The target is the recombination protein NinG from Enterobacteriaceae: MHKPTQRRCKICRAKFTPQFENHRWCCQEHGAEFALLELGKKKEKQRQEKAKKERAAWRKRKAAVKPLSHWEDLTQRVVNDYIRERDHDLPCISCGTWITVRWEAGHFRSRGAASHLRYNEDNIHKQCHRCNDELSSNAIPYRIGLVEKIGPERVEALENNNKPHRFTREELESIRRHYSALRRALLKKREAA

The starting binder is a 63-residue minibinder: DVERLLREFRRALRRRDVAAAKRVQSRLAEFFHAGEQGGSPDDWREYFRLRRELWRLVREQRS

Modelled complex:
Amino acid sequence: MHKPTQRRCKICRAKFTPQFENHRWCCQEHGAEFALLELGKKKEKQRQEKAKKERAAWRKRKAAVKPLSHWEDLTQRVVNDYIRERDHDLPCISCGTWITVRWEAGHFRSRGAASHLRYNEDNIHKQCHRCNDELSSNAIPYRIGLVEKIGPERVEALENNNKPHRFTREELESIRRHYSALRRALLKKREAA
Amino acid sequence: DVERLLREFRRALRRRDVAAAKRVQSRLAEFFHAGEQGGSPDDWREYFRLRRELWRLVREQRS
Repeated sequence: MHKPTQRRCKICRAKFTPQFENHRWCCQEHGAEFALLELGKKKEKQRQEKAKKERAAWRKRKAAVKPLSHWEDLTQRVVNDYIRERDHDLPCISCGTWITVRWEAGHFRSRGAASHLRYNEDNIHKQCHRCNDELSSNAIPYRIGLVEKIGPERVEALENNNKPHRFTREELESIRRHYSALRRALLKKREAA
Repeated sequence: DVERLLREFRRALRRRDVAAAKRVQSRLAEFFHAGEQGGSPDDWREYFRLRRELWRLVREQRS
């Protein structure tokens, strides 16, 4: 002798034998109460989805009115984070110190003088706070260190690259995606080592 | 004293003692942060030569 399959009423938790696949209540009164609760859940879910869509639309409109410089600065932060991770085990490119209050990502050719190179990996290297901020990038030792790190041919290529370029919002977004992914990969590799 | 630190730097590199070489290089960097008057022109030339050697050694250990 086997027992029929039973479910618990969603309203009172009493066991009952379901008569159909979606039978979730033990009696007619609790069936009506269950229907009201399900309608309320559906309305609340719809309200939450609408609010989520409206917030996303508002953020998109707000982002669309931001100046290009906002996206340039955001992109520079993402690239600089990658550079510091790439160079994690290296000293300051300029003075060679291994100790600083803060590590920076310093540009060989400045963003002001060579804006077309501001996201170029060969143009950005880990630098101690003092060389970067207090010594205005410490350019002469920077070049010496850079030649040792990447070779004279690549340094000369940076010095001779004067082709202007304005980055579009789409290019900046692509650069951010690329370097964010590279940084995550470097972090994962270092943790596995 | 810059000359003493340069001797320590050379000795650490000959031993391939990367940790010691890094410590000495950071101490030498403080003299060069204090301005170009931290050492003689010969001291600067020797510093850059030893920095190249340490860079090579660090790259070898990473590979």

The site centers on a target loop running from Asp89 to Ile99, which offers exposed backbone groups and the aromatic ring of Trp98. Nearby target helices contribute Arg130, Pro141, Ile144 and Glu148. The binder meets this surface with its second and third helices. All mutations are in the binder, and every residue numbered above 63 belongs to the target.

The complexes are computer models, so both structures and binding outcomes are predicted rather than measured. Each candidate is built from, and compared with, the current lead, initially the starting design.

## Candidate 1: positions 34 and 55

We begin with Ala34→Ser and Trp55→Leu. Ala34, in helix 2, has no lasting contact with the target, while Trp55, in helix 3, lies against target Leu90, Pro91 and Lys149.

The pair is expected to enhance affinity and becomes the current lead. Ser34 makes no regular contact either, and Leu55 keeps only Pro91. A smaller hydrophobic group may fit more easily beside the loop, but the two mutations are not tested separately.

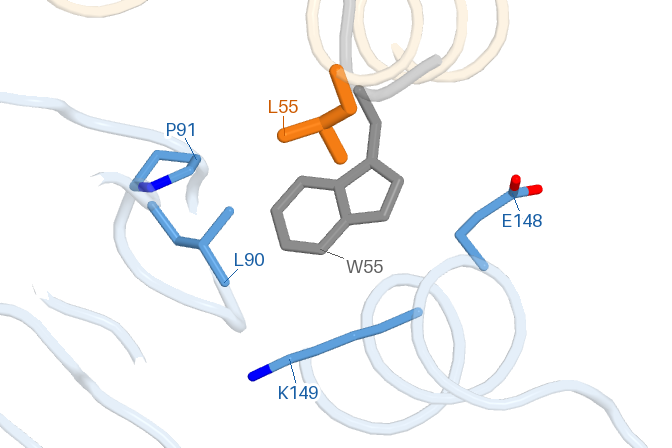
Trp55→Leu beside target Leu90, Pro91, Glu148 and Lys149, with the old side chain gray, the new one orange and target residues blue. Dashes in these pictures mark polar contacts in a single prediction; the text goes by what most predictions agree on, which may be fewer bonds.

## Candidate 2: position 48

Phe48→Leu changes a helix 3 residue that rests on target Ile144.

This candidate comes out ahead in the prediction, and Leu48 is carried forward. It touches the same isoleucine, so the gain involves no new partner. A branched aliphatic side chain probably fits this hydrophobic spot better than a flat ring does.

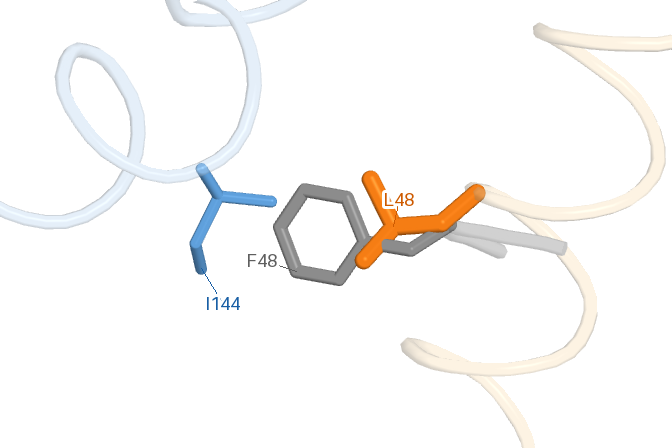
Phe48→Leu next to target Ile144.

## Candidate 3: position 51

Arg51, in helix 3, donates a hydrogen bond to the backbone of target Ser94. The mutation is Arg51→Met.

The predicted effect is strongly negative, and the lead keeps arginine. The model cannot place this binder with confidence, so there are no new contacts to interpret. Methionine is long and flexible but has no charge or side-chain donor, which suggests that the polar tip of arginine is what matters.

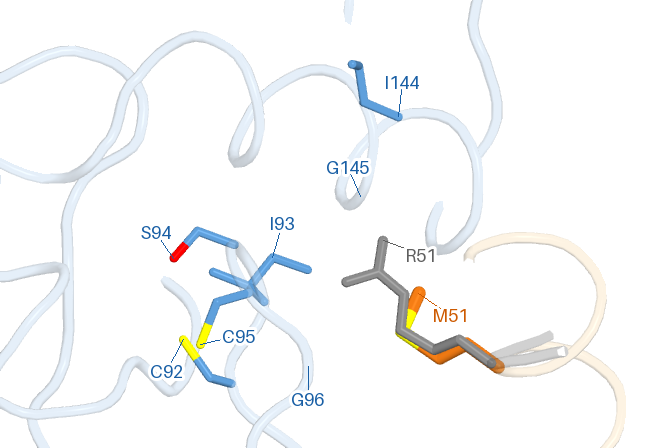
Arg51→Met with target residues Cys92 to Gly96, Ile144 and Gly145.

## Candidate 4: positions 22 and 47

Lys22→Arg comes with Tyr47→Phe. Lys22, in helix 2, leans on target Trp98, and Tyr47, in helix 3, hydrogen-bonds to the backbone of target Cys95.

Together they are predicted to diminish binding sharply, and neither is kept. No reliable binding orientation emerges. Phenylalanine lacks the hydroxyl that makes the bond to Cys95, a plausible cause, although arginine's broader tip could also sit poorly against Trp98.

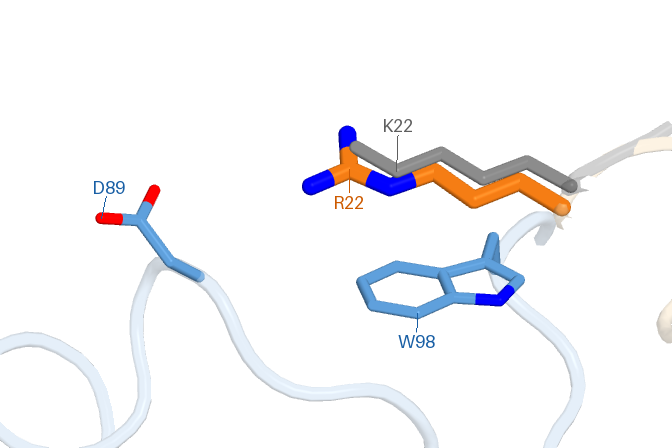
Lys22→Arg near target Asp89 and Trp98.

## Candidate 5: positions 51 and 52

Arg51→Phe and Arg52→Pro alter neighbors in helix 3. Arg51 bonds to the Ser94 backbone, while Arg52 lies along target Glu148 and forms a salt bridge with it.

The candidate falls far behind in the prediction and is dropped, with its placement uncertain. Phenylalanine, like methionine, cannot supply the side-chain hydrogen bond. Proline removes the charge facing Glu148 and tends to bend a helix. Either mutation might be enough to explain the loss.

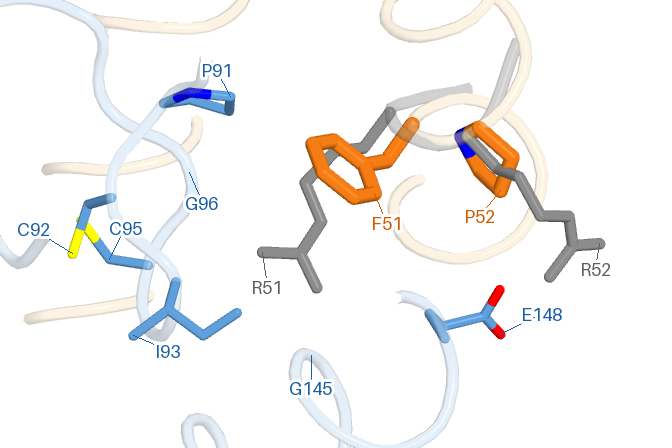
Arg51→Phe and Arg52→Pro, overlaid on the earlier design's pose, near target Pro91, Cys95, Gly96 and Glu148.

## Candidate 6: positions 54 and 59

Leu54→Val and Arg59→Gln both fall in helix 3. Leu54 touches target Trp98, and Arg59 has no persistent partner on the target.

The predicted effect is positive, making this the current lead. Val54 still meets Trp98, Gln59 stays out of contact, and binder Arg51 gains a hydrogen bond to the Cys95 backbone. The shorter side chain may let the helix settle closer to the loop, though the credit cannot be assigned to one mutation.

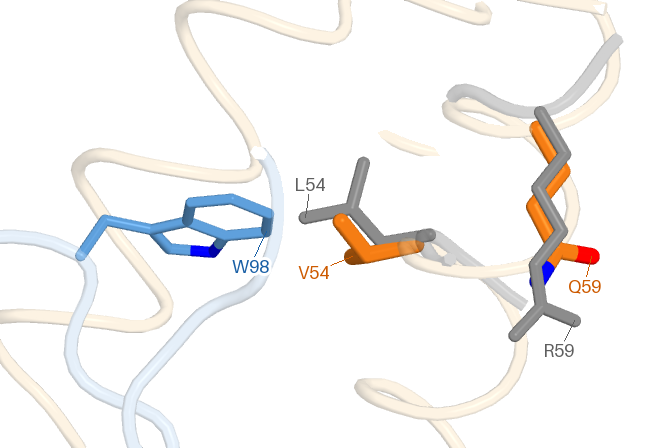
Leu54→Val and Arg59→Gln, with target Trp98.

## Candidate 7: positions 25 and 62

Next come Gln25→Leu and Arg62→Leu. Gln25, in helix 2, hydrogen-bonds to the backbone of target Gly96 and to Trp98, against which it also rests. Arg62, at the end of helix 3, forms a salt bridge with target Asp89.

This pair is expected to reduce affinity greatly, so the lead stands. The leucines still touch Trp98 and Asp89, respectively, but the polar interactions vanish, as does the bond from Arg51 to Cys95. Simple contact apparently cannot replace polar pairing at one or both positions.

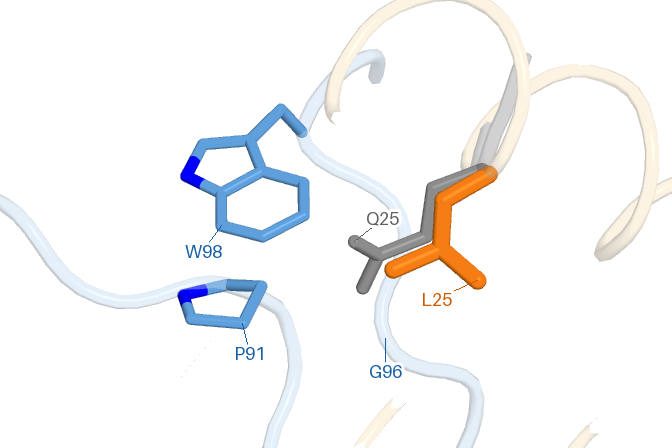
Gln25→Leu beside target Pro91, Gly96 and Trp98.

## Candidate 8: position 16

Arg16→Gly removes a side chain from a binder loop that does not regularly touch the target.

Predicted binding is essentially unchanged, and the mutation is not adopted. Gly16 is also out of contact. Elsewhere, the backbone of binder His33 gains a hydrogen bond to target Arg130, and Leu55 loses a contact it has with Trp98 in the lead. These small rearrangements bring no net benefit.

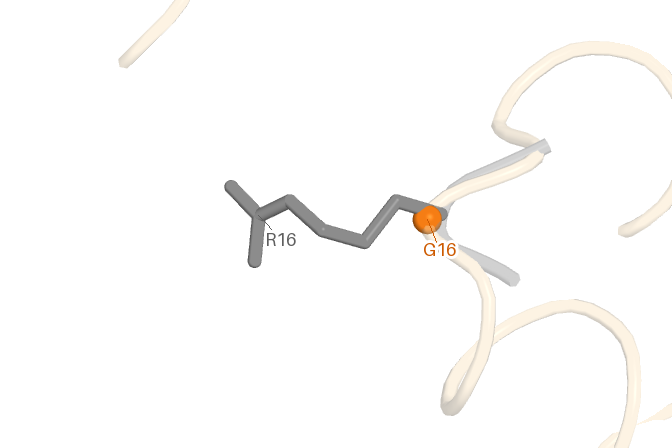
Arg16→Gly, with no target residue close enough to be drawn.

## Candidate 9: position 26

Ser26, in helix 2, hydrogen-bonds to target Thr97 and the Trp98 backbone, and nestles against Thr97 and Ile99. Here we examine Ser26→Pro.

The mutation is predicted to diminish binding severely and is discarded. The model finds no convincing arrangement of the complex. Proline has neither a hydroxyl nor a backbone NH, so it probably both breaks the bonds to the loop and distorts the helix.

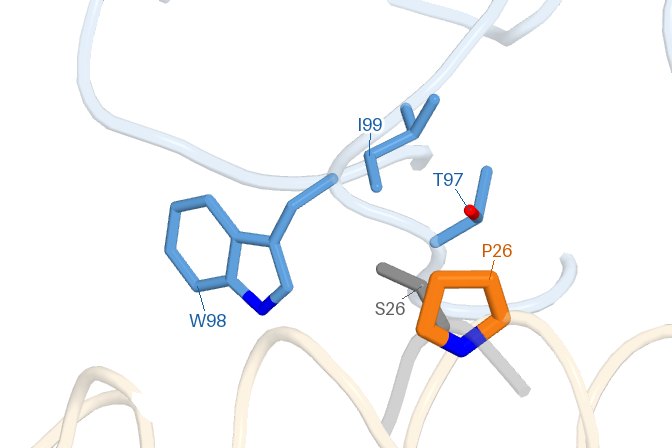
Ser26→Pro facing target Thr97, Trp98 and Ile99.

## Candidate 10: positions 22 and 52

Lys22→His changes the residue lying on target Trp98, and Arg52→Tyr changes the one paired with target Glu148.

In the prediction this candidate comes out far behind, without a dependable pose, and the lead is retained. Tyrosine cannot form the salt bridge, and histidine is shorter than lysine and mostly neutral. Both positions have now appeared in two unfavorable pairs, but neither has been changed alone.

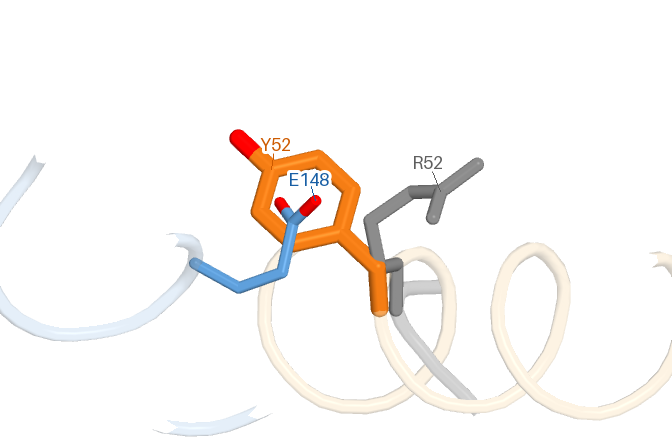
Arg52→Tyr next to target Glu148.

## Candidate 11: positions 29 and 54

Ala29→Val enlarges a helix 2 residue tucked against target Cys95 and Thr97. Val54→Ala shrinks a residue touching target Trp98.

A large reduction in affinity is expected, and both mutations are left behind. The binder's position is too uncertain to read contacts from. Valine may crowd the loop where only a methyl group fits, or alanine at 54 may be too short to support Trp98.

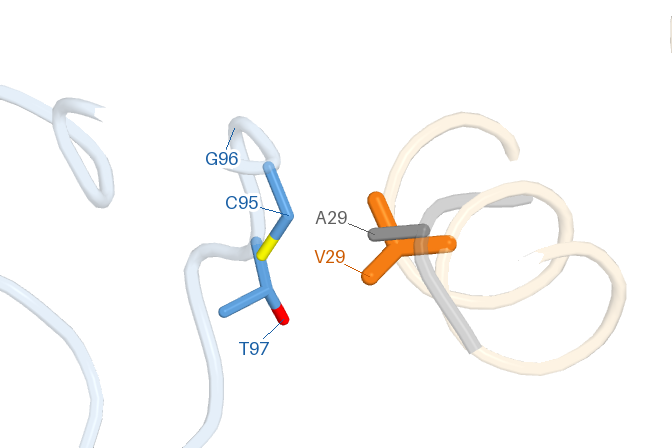
Ala29→Val against target Cys95, Gly96 and Thr97.

## Candidate 12: positions 26 and 48

Ser26→Trp replaces the serine bonded to target Thr97 and Trp98, while Leu48→Lys replaces the leucine on target Ile144.

The predicted effect is heavily negative, so the lead does not change. Again the complex has no trustworthy geometry. Tryptophan likely overfills the space at 26 while giving up the hydroxyl, and lysine brings a charge to a hydrophobic contact. Their shares of the loss are unknown.

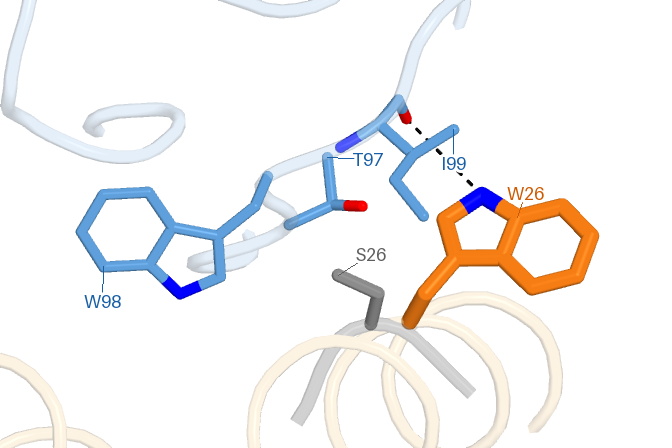
Ser26→Trp beside target Thr97, Trp98 and Ile99.

## Candidate 13: positions 26 and 47

Ser26→Ala is combined with Tyr47→Asn. Both original residues hydrogen-bond to the target loop, Ser26 at Thr97 and Trp98, and Tyr47 at Cys95.

The pair is predicted to diminish binding substantially and is set aside. Ala26 retains only a contact with Ile99, and Asn47 no longer reaches the target. A salt bridge gained between binder Glu30 and target Arg130 does not compensate. Since alanine is small and suits a helix, lost hydrogen bonds are a likelier explanation than crowding, and they fit every substitution tried at 26 and 47.

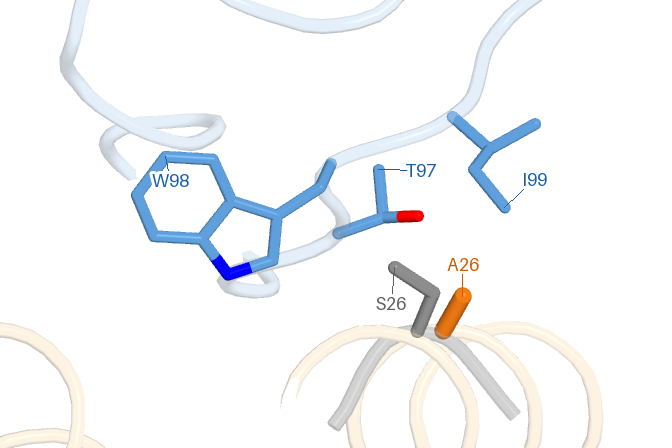
Ser26→Ala with target Thr97, Trp98 and Ile99.

## Candidate 14: positions 44 and 58

Trp44→Tyr and Val58→Ile lie toward opposite ends of helix 3. Trp44 only grazes target Pro141 and Ile144, and Val58 makes no consistent contact.

These mutations are predicted to boost binding, and both enter the current lead. Tyr44 brushes the same residues, Ile58 now reaches Trp98, and Leu55 loses its contact with Pro91. The extra carbon of isoleucine plausibly improves hydrophobic packing around Trp98, although Tyr44 may also contribute.

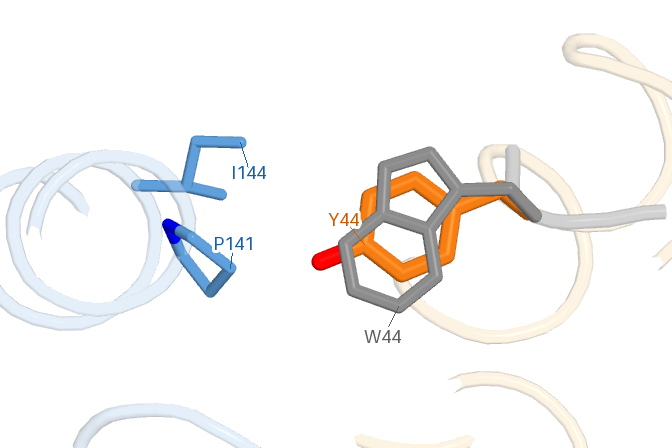
Trp44→Tyr near target Pro141 and Ile144.

## Candidate 15: positions 34 and 62

Ser34→Glu changes a residue with no regular target partner. Arg62→Ala removes a side chain that touches target Asp89 and forms a salt bridge with it.

The prediction is about level with the lead, which stays in place. Neither new residue holds a contact with the target. The salt bridge therefore seems dispensable, perhaps because it sits at the exposed end of the helix. This points toward Gln25→Leu as the main problem in candidate 7, though alanine and leucine at 62 need not behave alike.

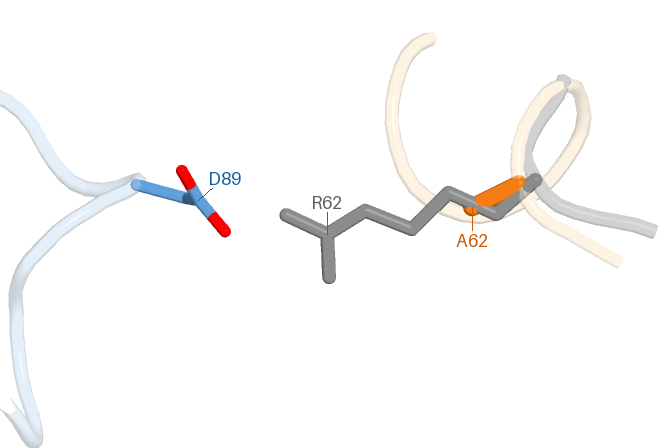
Arg62→Ala next to target Asp89.

## Candidate 16: positions 3 and 43

Glu3→Leu, in helix 1, accompanies Asp43→Ser, in helix 3. Neither acidic residue has a stable contact with the target.

The predicted effect is neutral, and the pair is not carried forward. The replacements also stay clear of the target, which probably explains why losing these charges matters little.

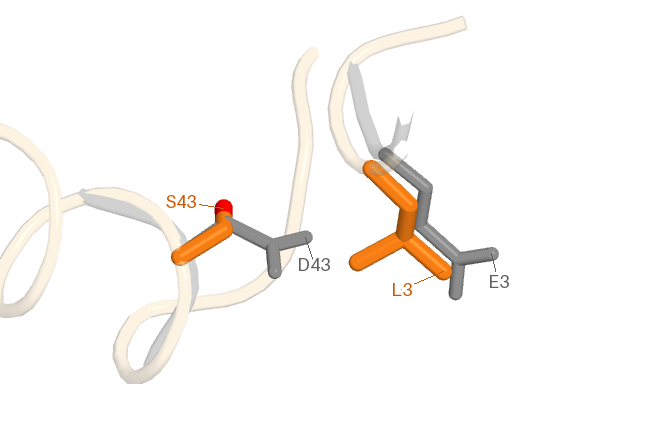
Glu3→Leu and Asp43→Ser, with no target residue near enough to show.

## Candidate 17: positions 1 and 5

Asp1→Met changes the binder's N-terminus, and Leu5→Ala changes helix 1. Both original residues are outside the interface.

Affinity is expected to stay about the same, and the lead is kept. Neither new residue engages the target, consistent with this end of the binder having little direct role in recognition.

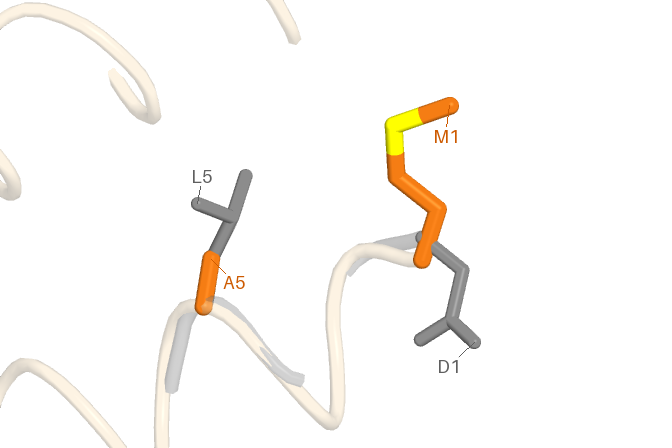
Asp1→Met and Leu5→Ala, with no target residue within drawing range.

## The resulting design

The best design overall is candidate 14: DVERLLREFRRALRRRDVAAAKRVQSRLAEFFHSGEQGGSPDDYREYLRLRREVLRLIQEQRS

It carries Ala34→Ser, Trp44→Tyr, Phe48→Leu, Leu54→Val, Trp55→Leu, Val58→Ile and Arg59→Gln. It comes out far ahead of the starting design in the prediction, and its interface is modeled with confidence.

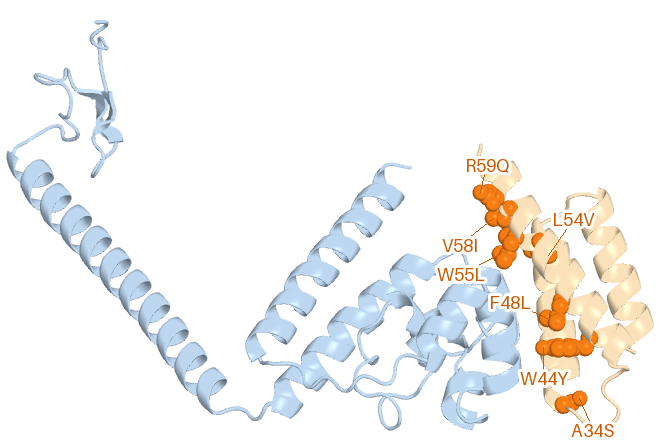
The final complex, with the target pale blue, the binder pale orange and side chains that differ from the start as orange spheres.

## What the target wants

The predictions favor a binder that hydrogen-bonds to the target loop from Cys95 to Trp98. Gln25 pairs with Gly96 and Trp98, Ser26 with Thr97 and Trp98, and Tyr47 and Arg51 with the Cys95 backbone. Arg51 and Ser26 have the clearest support, since each is also changed alone. Position 29 appears to need a small residue such as alanine.

Around these bonds, the models favor medium-sized aliphatic side chains: Leu48 on target Ile144, and Leu55 and Ile58 on target Trp98, which Lys22 also touches. Valine is a suitable choice at 54. Arg51 and Arg52 supply positive charge for target Glu148, while Glu30 and His33 meet target Arg130. The salt bridge from Arg62 to target Asp89 looks optional, and the tested positions away from the interface are tolerant.

The predictions argue against stripping polar groups from the residues that bond to the loop and against putting proline in the contact helices. With less certainty, they also disfavor bulk at 26 or 29, charge at 48, and replacing Lys22 or Arg52.